The target was a C-type lysozyme inhibitor domain-containing protein from Phyllobacteriaceae.

Target sequence: MTVVASATTVAIKLPGKEKPQTTKATYTCPGRKMTVTYINTSANQFAVLDLGKTTVVTVSVISGSGARYVGQQYEWWTKGKEATFTDLMQNPQKPVTCTEAK

Starting nanobody, numbered sequentially along the chain: QVQLVESGGSLVQPGGSLRLSCAASGRTDSIYIVGWFRQAPGKEREFVAAILWINDKTNYADSAKGRFTLSRDNTKNTVYLQMNSLKPDDTAVYYCAAYALSSIGSPDWKDWYWGQGTQVTVSS

Folding the sequences together gives this model.
């Protein structure tokens, strides 16, 4: 059997003995489900978006309400079980509303 | 704060070309995306083209693909929209807008900094 080359790993060294917290959540969006992996360290908050054809790492940024993450052309925003996904370079005025699945 | 000044809007004949400029000043280190939008009389403002500041990735509305080219000059904090093969339907006020990471993070238009607009008229 040929070796399956399926994934590439990127690692970030954290100072000290910090153990990052990783949580997955699934969201129901119009016409699809979206899986988001949240990775939290003392200094950083990431949201890893599975967009199907690609995976996009977003990082938390200042937000007046809820949690806002940006990466590439995308914005991911969450508050409670509510979330929005925005393609800032196509439909910046039309965020897609998603709801966290149970 | 980011300030944007558009220039280059003019009256041109169908099939003609124009180059719009958008000069950014102020806290330009916070710019994440710069885009061009347009608003024709009686219509909603619509997306035309945008460039991602970190790697110059561009995206275009279907109405602009193949005719418009977005570029920038980092030494002048200026973004250009080259518009070719202009049609009467391209008549609009063209706005430059910047999405900055210092925004509040609301998903509405209040998180964008807008220029005053430049009029483009395509008429025989």
């Amino acid at each position: 059997m040929t070796v399956v080359a399926s994934a590439t790993t990127v690692a970030i060294k954290l100072p000290g003995k910090e153990k990052p917290q990783t949580t997955k959540a699934t969201y129901t969006c119009p016409g699809r489900k979206m899986t988001v992996t949240y990775i939290n360290t003392s200094a950083n908050q990431f949201a890893v978006l599975d967009l199907g054809k690609t995976t996009v790492v977003t990082v938390s940024v200042i937000s007046g309400s809820g949690a806002r993450y940006v990466g590439q052309q995308y914005e991911w925003w969450t508050k409670g079980k509510e979330a929005t996904f925005t393609d800032l370079m196509q439909n910046p005025q039309k965020p897609v509303t998603c709801t966290e699945a149970k | 704060q980011v300030q944007l000044v558009e220039s280059g809007g003019s009256l041109v004949q169908p099939g003609g070309s124009l180059r719009l400029s958008c000069a950014a000043s102020g806290r330009t280190d916070s710019i994440y995306i710069v885009g061009w939008f347009r608003q024709a009389p009686g219509k909603e403002r619509e997306f035309v083209a945008a460039i991602l500041w970190i790697n110059d990735k561009t995206n275009y509305a279907d109405s602009a693909k193949g005719r418009f080219t977005l570029s920038r000059d980092n030494t002048k904090n200026t973004v250009y929209l080259q518009m070719n093969s202009l049609k009467p339907d391209d008549t609009a006020v063209y706005y430059c807008a910047a999405y900055a990471l210092s925004s509040i993070g609301s998903p509405d238009w209040k998180d964008w900094y807008w220029g005053q607009g430049t009029q483009v008229t395509v008429s025989s």

Nothing was measured in a lab; every structure and outcome here is a computed prediction.

L52P/I104F pushed predicted binding downward from the starting design. In CDR2, L52 had rested against the target's Q72 and M89, while I104 in CDR3 only grazed the target's I62 and G64. The variant had no reliable pose. Proline may have distorted CDR2 while removing a hydrophobic contact, but its effect could not be separated from that of the phenylalanine.

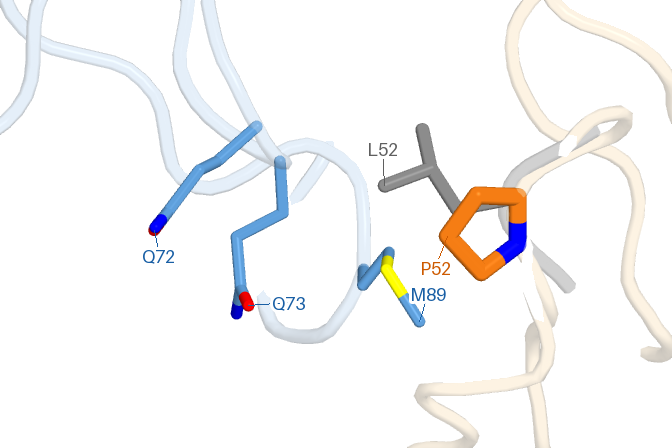
L52P beside the target's Q72, Q73 and M89, with the old side chain in gray, the new one in orange and target residues in blue. In every panel, a dashed line is a polar contact in that particular model; the discussion ignores those that don't recur across predictions.

The D111Y variant was predicted to perform far better than the starting design. The CDR3 aspartate had made only marginal contact with the target's R68. Tyrosine packed against that arginine and hydrogen-bonded to the target's S63 and G64 backbone, and the binder's Y99 and L101 gained packing on the target's V70. A ring with a polar tip seemed to suit this site, offering a broad face to the arginine and reach toward the loop. This became the best design so far.

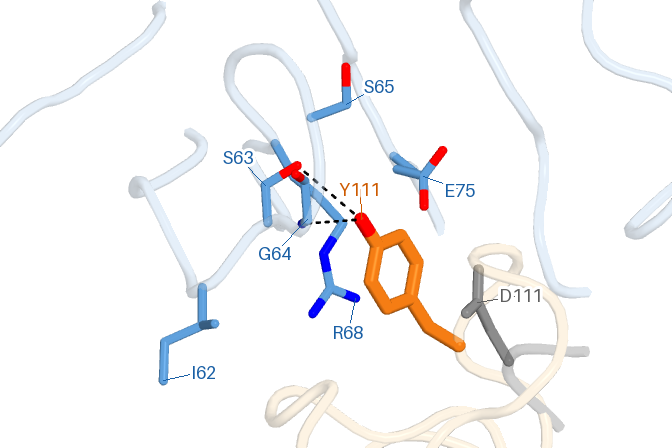
D111Y with the target's S63, G64, R68 and E75.

With A50D, the modelled hold on the target was far looser than that of the best design so far. A50 in CDR2 had sat against the target's M89. No dependable pose emerged with aspartate, probably because a charged group is costly to bury against methionine.

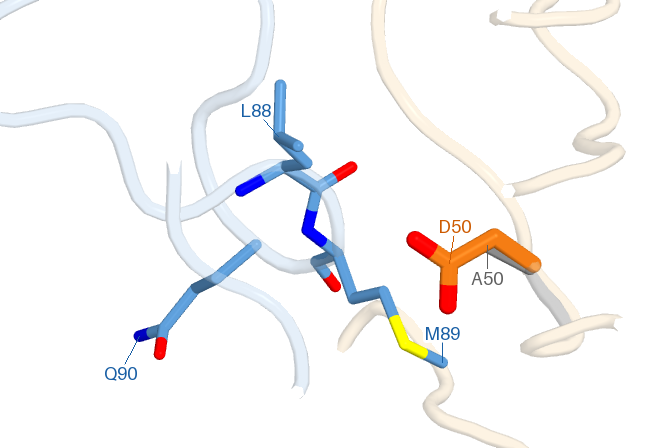
A50D, laid onto the earlier design's pose, near the target's L88, M89 and Q90.

Edited by S102T/Y111N, the binder was expected to bind about as strongly as before. CDR3 position 102 stayed at the fringe of the interface. N111 gave up the tyrosine's bonds to the target's S63 and G64, but still packed on R68 and now hydrogen-bonded to it. The binder's Y99 also gained packing on the target's E75, and its P107 on W77 and T84. These gains may have offset the losses, and the pair was not kept.

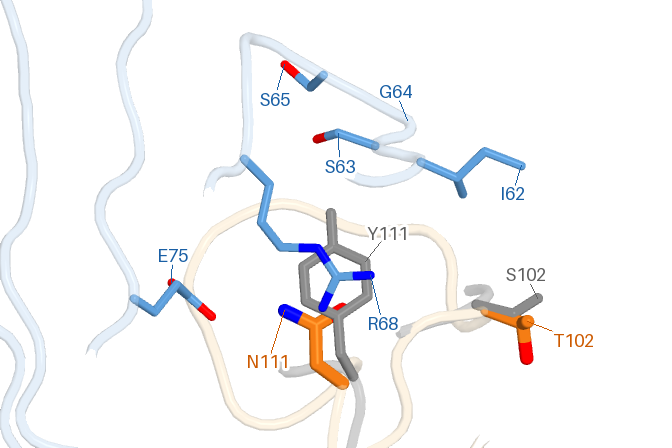
S102T/Y111N with the target's S63, G64, R68 and E75.

The predicted affinity of the L101F variant came out far behind the best design so far. L101 in CDR3 had packed on the target's V61 and V70 and bonded to R68 through its backbone. Phenylalanine found no lasting contact, and the binder shifted. Other CDR3 residues picked up contacts, but its Y32 and Y99 both left the target's V70, and Y99 lost its bond to R68. The ring was probably too bulky for the space that leucine filled.

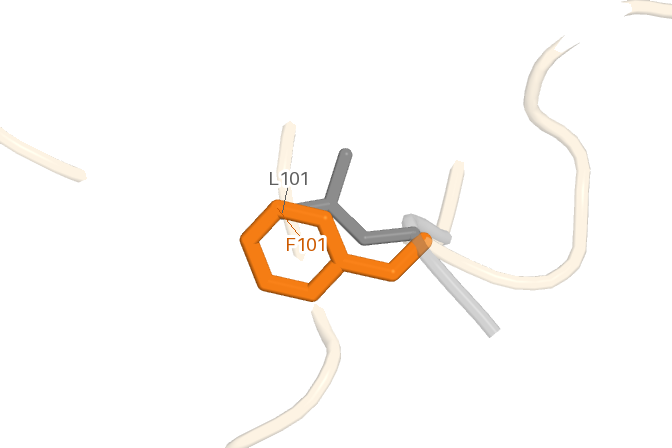
L101F, with the old binder laid onto the new pose and no target residue close enough to be drawn.

The computed binding call for Y32F/I33L was a large loss. In CDR1, Y32 had lain against the target's V70 and Q72 and hydrogen-bonded to the Q72 backbone, while I33 packed on the target's L88 and M89. Although both substitutions were conservative, the complex could not be modelled with confidence. The missing hydroxyl, the altered branching or both could have been responsible.

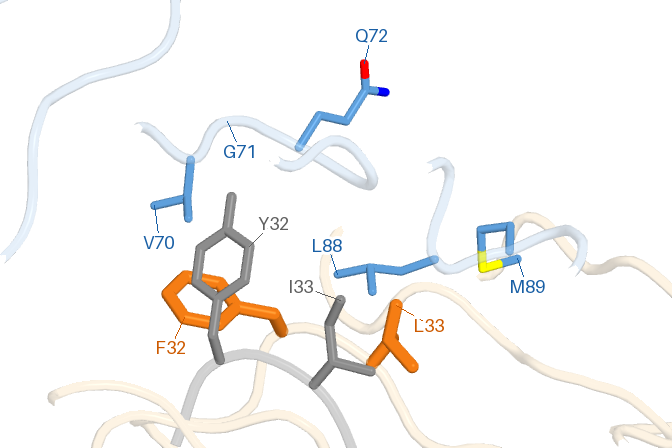
Y32F/I33L with the target's V70, Q72, L88 and M89.

Y99D/W109G drove predicted binding sharply downward. Y99 in CDR3 had hydrogen-bonded to the target's R68 and E75 and packed on V70 and L88, whereas the binder's W109 only brushed the target's G64. No reliable pose remained. Aspartate would lack the ring and bring a negative charge near E75, making it the likelier cause, though glycine could also have loosened the loop.

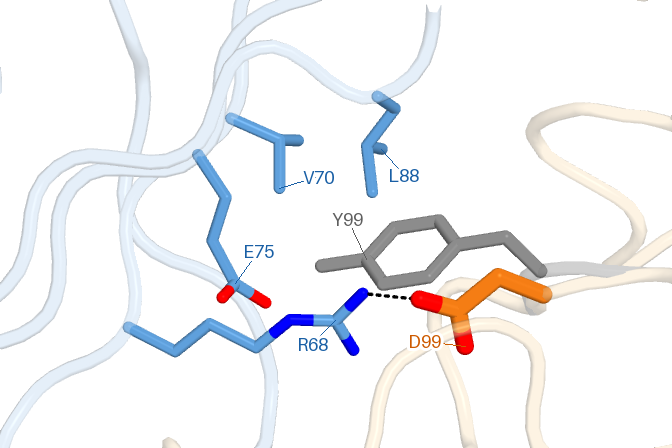
Y99D with the target's R68, V70, E75 and L88.

The Y99A variant was predicted to perform far worse than the best design so far, and its placement on the target was uncertain. This substitution isolated the tyrosine: alanine could neither bond to the target's R68 and E75 nor readily span V70 and L88. Losing that side chain was damaging enough without any added charge.

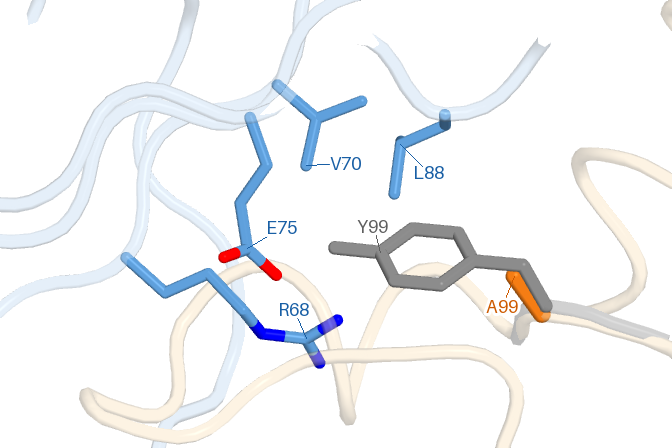
Y99A, laid onto the earlier design's pose, with the target's R68, V70, E75 and L88.

Judged against the best design so far, Y32R/W112L had a far looser predicted hold. It removed two aromatic rings, one from CDR1 against the target's V70 and Q72, the other from CDR3 against the target's P92. Rings stack well on proline, and arginine is a poor partner for valine, so either substitution could explain why no convincing pose was found.

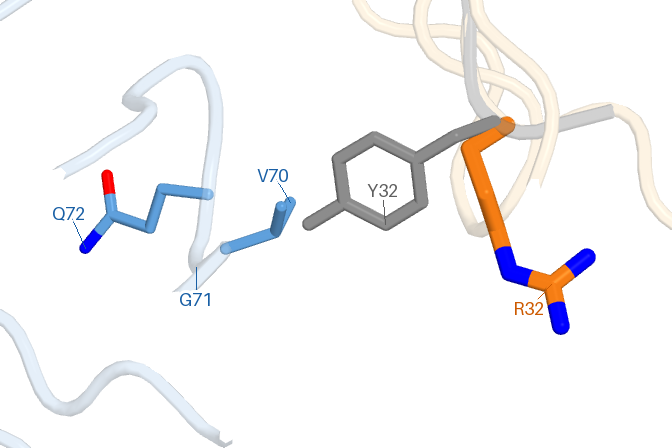
Y32R, laid onto the earlier design's pose, beside the target's V70, G71 and Q72.

With Y32K alone, the binder was expected to bind far less strongly, and it had no dependable pose. Lysine can donate a hydrogen bond, as tyrosine did to the target's Q72 backbone, but its flexible, charged chain probably could not replace a flat ring over V70 and Q72.

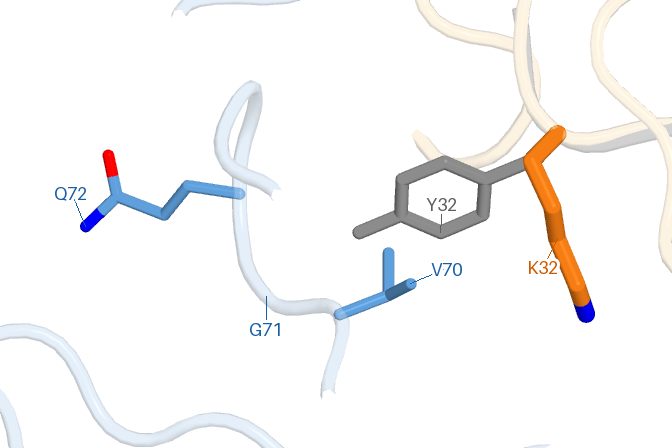
Y32K, laid onto the earlier design's pose, beside the target's V70, G71 and Q72.

For I33M/S103Y, predicted affinity came out behind the best design so far. M33 kept isoleucine's packing on the target's L88 and M89, and CDR3 position 103 traded a glancing contact with the target's R68 for one with I62. The binder's W109 gained packing on the target's I62 and S63, but its L101 lost the backbone bond to R68. That loss may have mattered, though it could not be assigned to either substitution.

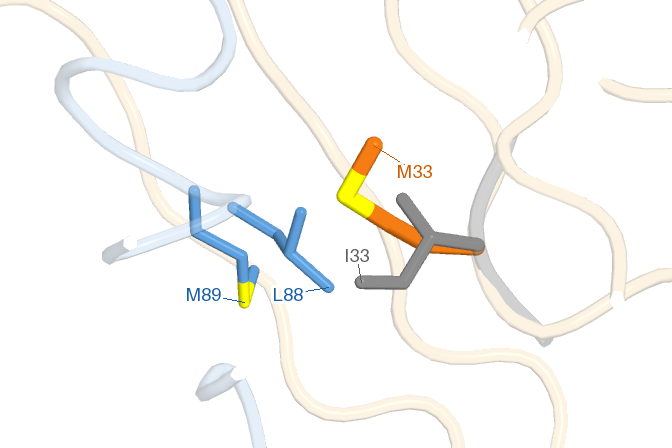
I33M against the target's L88 and M89.

The binding prediction for Y99P/Y111F was a large loss. P99 retained only a trace of contact with the target's L88, without tyrosine's bonds to R68 and E75. F111, lacking a hydroxyl for the target's S63 and G64, held no consistent contact. The pose moved, and despite some new packing, the binder's Y32 left the target's V70, its F47 left M89 and its L101 lost the bond to R68. Given Y99A, proline alone might have sufficed, so this said little about phenylalanine at 111.

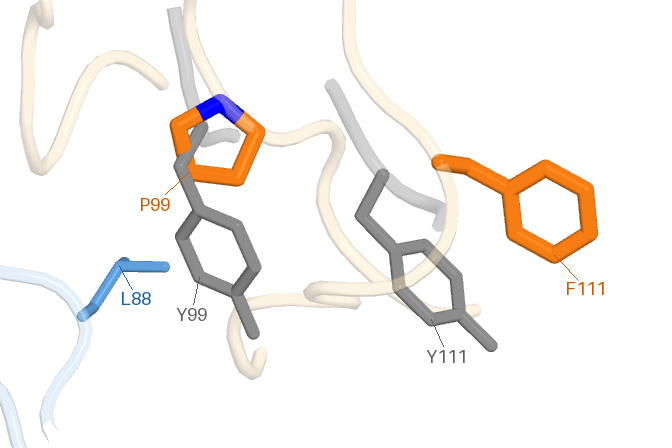
Y99P/Y111F near the target's L88, with the old binder laid onto the new pose.

Y32N/S102Y sent predicted binding steeply downward and left the pose unresolved. Asparagine is polar but was probably too short to reproduce tyrosine's contacts with the target's V70 and Q72. The binder's S102 had only skimmed the target's R68, although a large ring there could have disturbed CDR3.

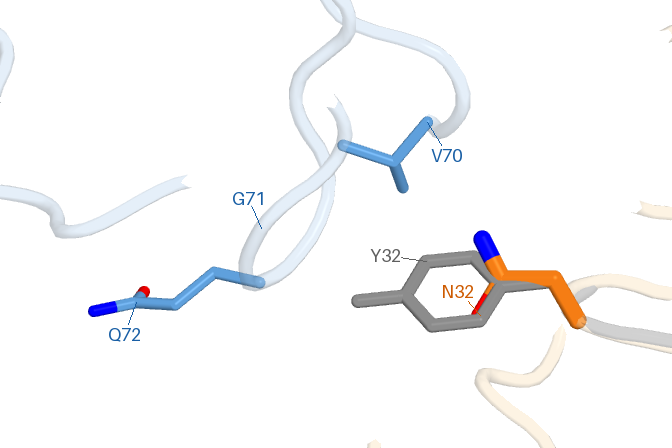
Y32N, laid onto the earlier design's pose, beside the target's V70, G71 and Q72.

Against the target, the A100S/W109E variant was predicted to perform better than the best design so far. S100 kept alanine's backbone bond to the target's R68, and E109 made no persistent contact where tryptophan had grazed the target's G64. The gains lay elsewhere in CDR3: S103 added a backbone bond to R68, and Y99 and Y111 packed on the target's E75. The loop may have settled more favorably, but neither substitution could be credited alone. Both were carried forward.

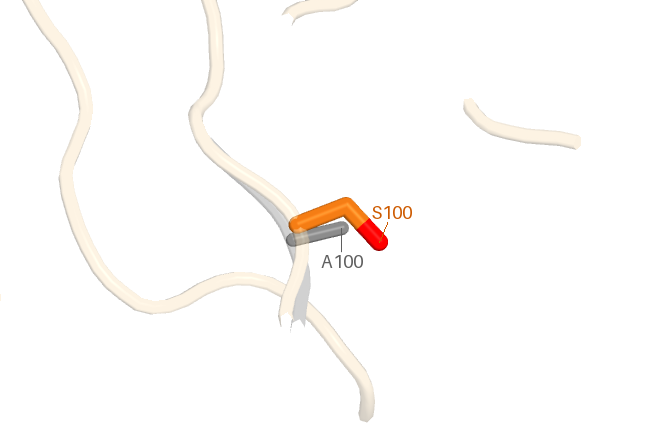
A100S, with no target residue close enough to be drawn.

The modelled hold of the I33V/S102N variant was firmer than that of the best design so far. V33 preserved the packing on the target's L88 and M89, and N102, like serine, stayed at the edge of the target's I62 and R68. The binder's Y32 newly reached L88. The smaller valine may have made room for it, though the contacts did not settle which substitution helped. Both were kept.

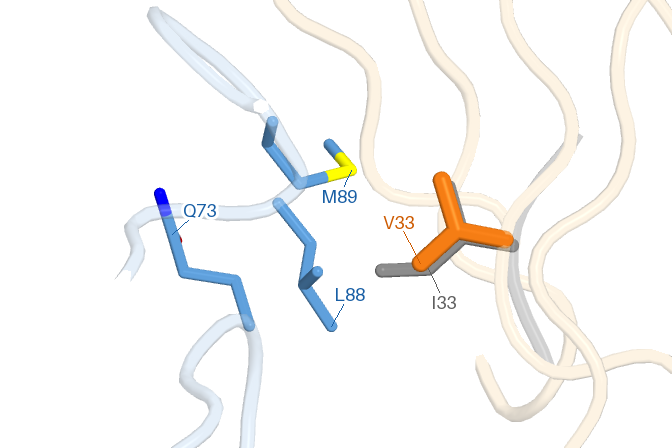
I33V with the target's Q73, L88 and M89.

Once edited by Y32N/L101F, the binder was expected to bind far less strongly, and no trustworthy pose was obtained. Y32 had by then covered the target's V70, Q72 and L88, while L101 packed on V70 and bonded to R68 through its backbone. The pair thus altered two of the binder's contacts with V70, and L101F had already fared badly alone.

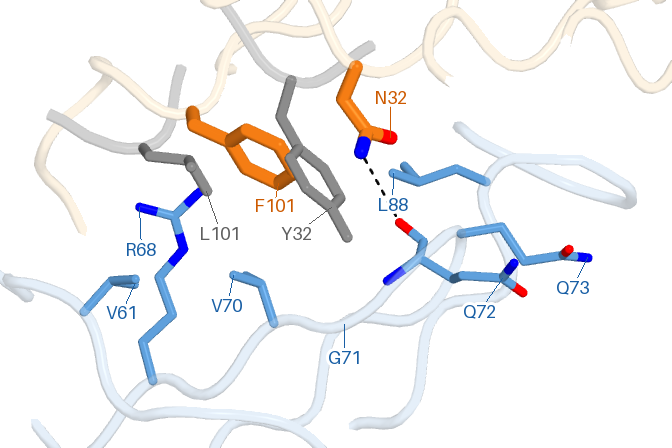
Y32N/L101F among the target's R68, V70, Q72 and L88.

The computed affinity of the Y111N variant came out behind the best design so far. Asparagine still packed on the target's R68 but lost tyrosine's bond to S63 and packing on E75. The binder's I104 also lost a backbone-to-backbone bond with the target's G64. Unlike in the roughly neutral S102T/Y111N variant, N111 formed no hydrogen bond to R68, so its cost seemed to depend on the surrounding loop.

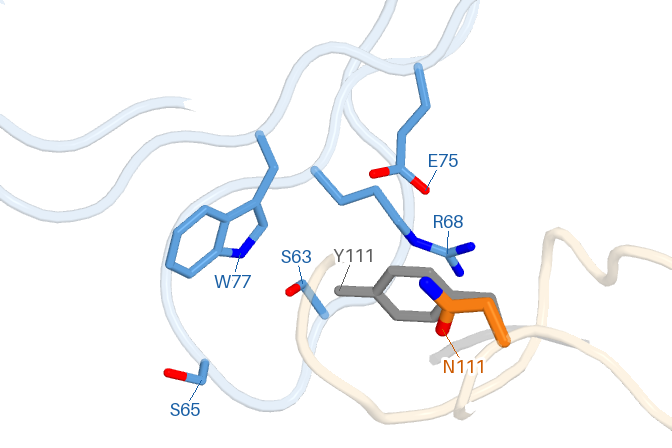
Y111N with the target's S63, R68 and E75.

For I104S, the predicted binding call was a loss. I104 in CDR3 had packed on the target's I62 and bonded backbone to backbone with G64. Serine merely grazed G64, and the binder's framework residue F37 lost its packing on the target's Q93. The hydrophobic side chain had probably held the loop where the backbone bond could form.

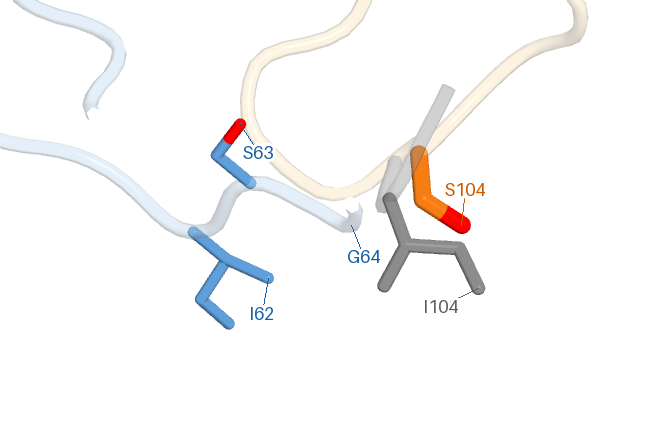
I104S with the target's I62, S63 and G64.

The best design overall carried I33V/A100S/S102N/W109E/D111Y. It had a confidently modelled interface and was predicted to bind far better than the starting nanobody.

Final sequence: QVQLVESGGSLVQPGGSLRLSCAASGRTDSIYVVGWFRQAPGKEREFVAAILWINDKTNYADSAKGRFTLSRDNTKNTVYLQMNSLKPDDTAVYYCAAYSLNSIGSPDEKYWYWGQGTQVTVSS

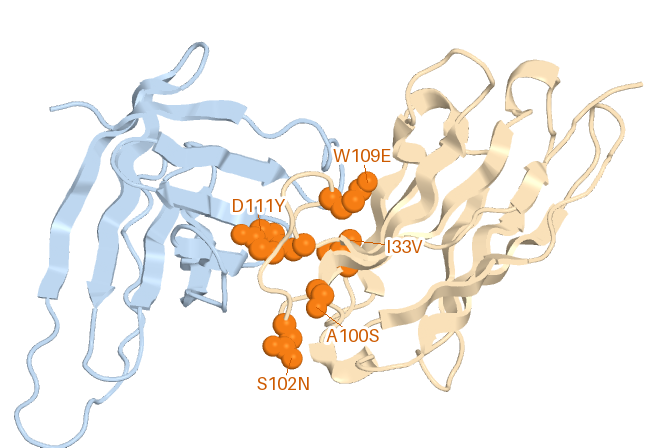
The final complex, with the target in pale blue, the binder in pale orange and side chains that differ from the start as orange spheres.

The predictions favored a binder that surrounded the target's R68 and covered the hydrophobic V70, L88 and M89. Three binder tyrosines supplied both packing and hydrogen bonds: Y32 at the target's V70, Q72 and L88, Y99 at R68, V70, E75 and L88, and Y111 at S63, R68 and E75. Every variant that replaced Y32 or Y99 fared far worse, while position 111 was more forgiving. The binder's backbone at 100, 101 and 103 also bonded to R68, so the shape of CDR3 probably mattered alongside its side chains.

Around these, the predictions favored aliphatic residues of modest size: the binder's L101 on the target's V70, I104 on I62, V33 on L88 and M89, and A50 and L52 on M89. The binder's F37, F47 and W112 covered the target's P92, and its K57 and N59 bonded to Q73 and the M89 backbone, though none of these five was tested alone. Binder positions 102 and 109 tolerated polar side chains. The substitutions to avoid, by these predictions, were an acid at 50, a bulky ring at 101, a small polar residue at 104 and loss of the tyrosine at 32 or 99.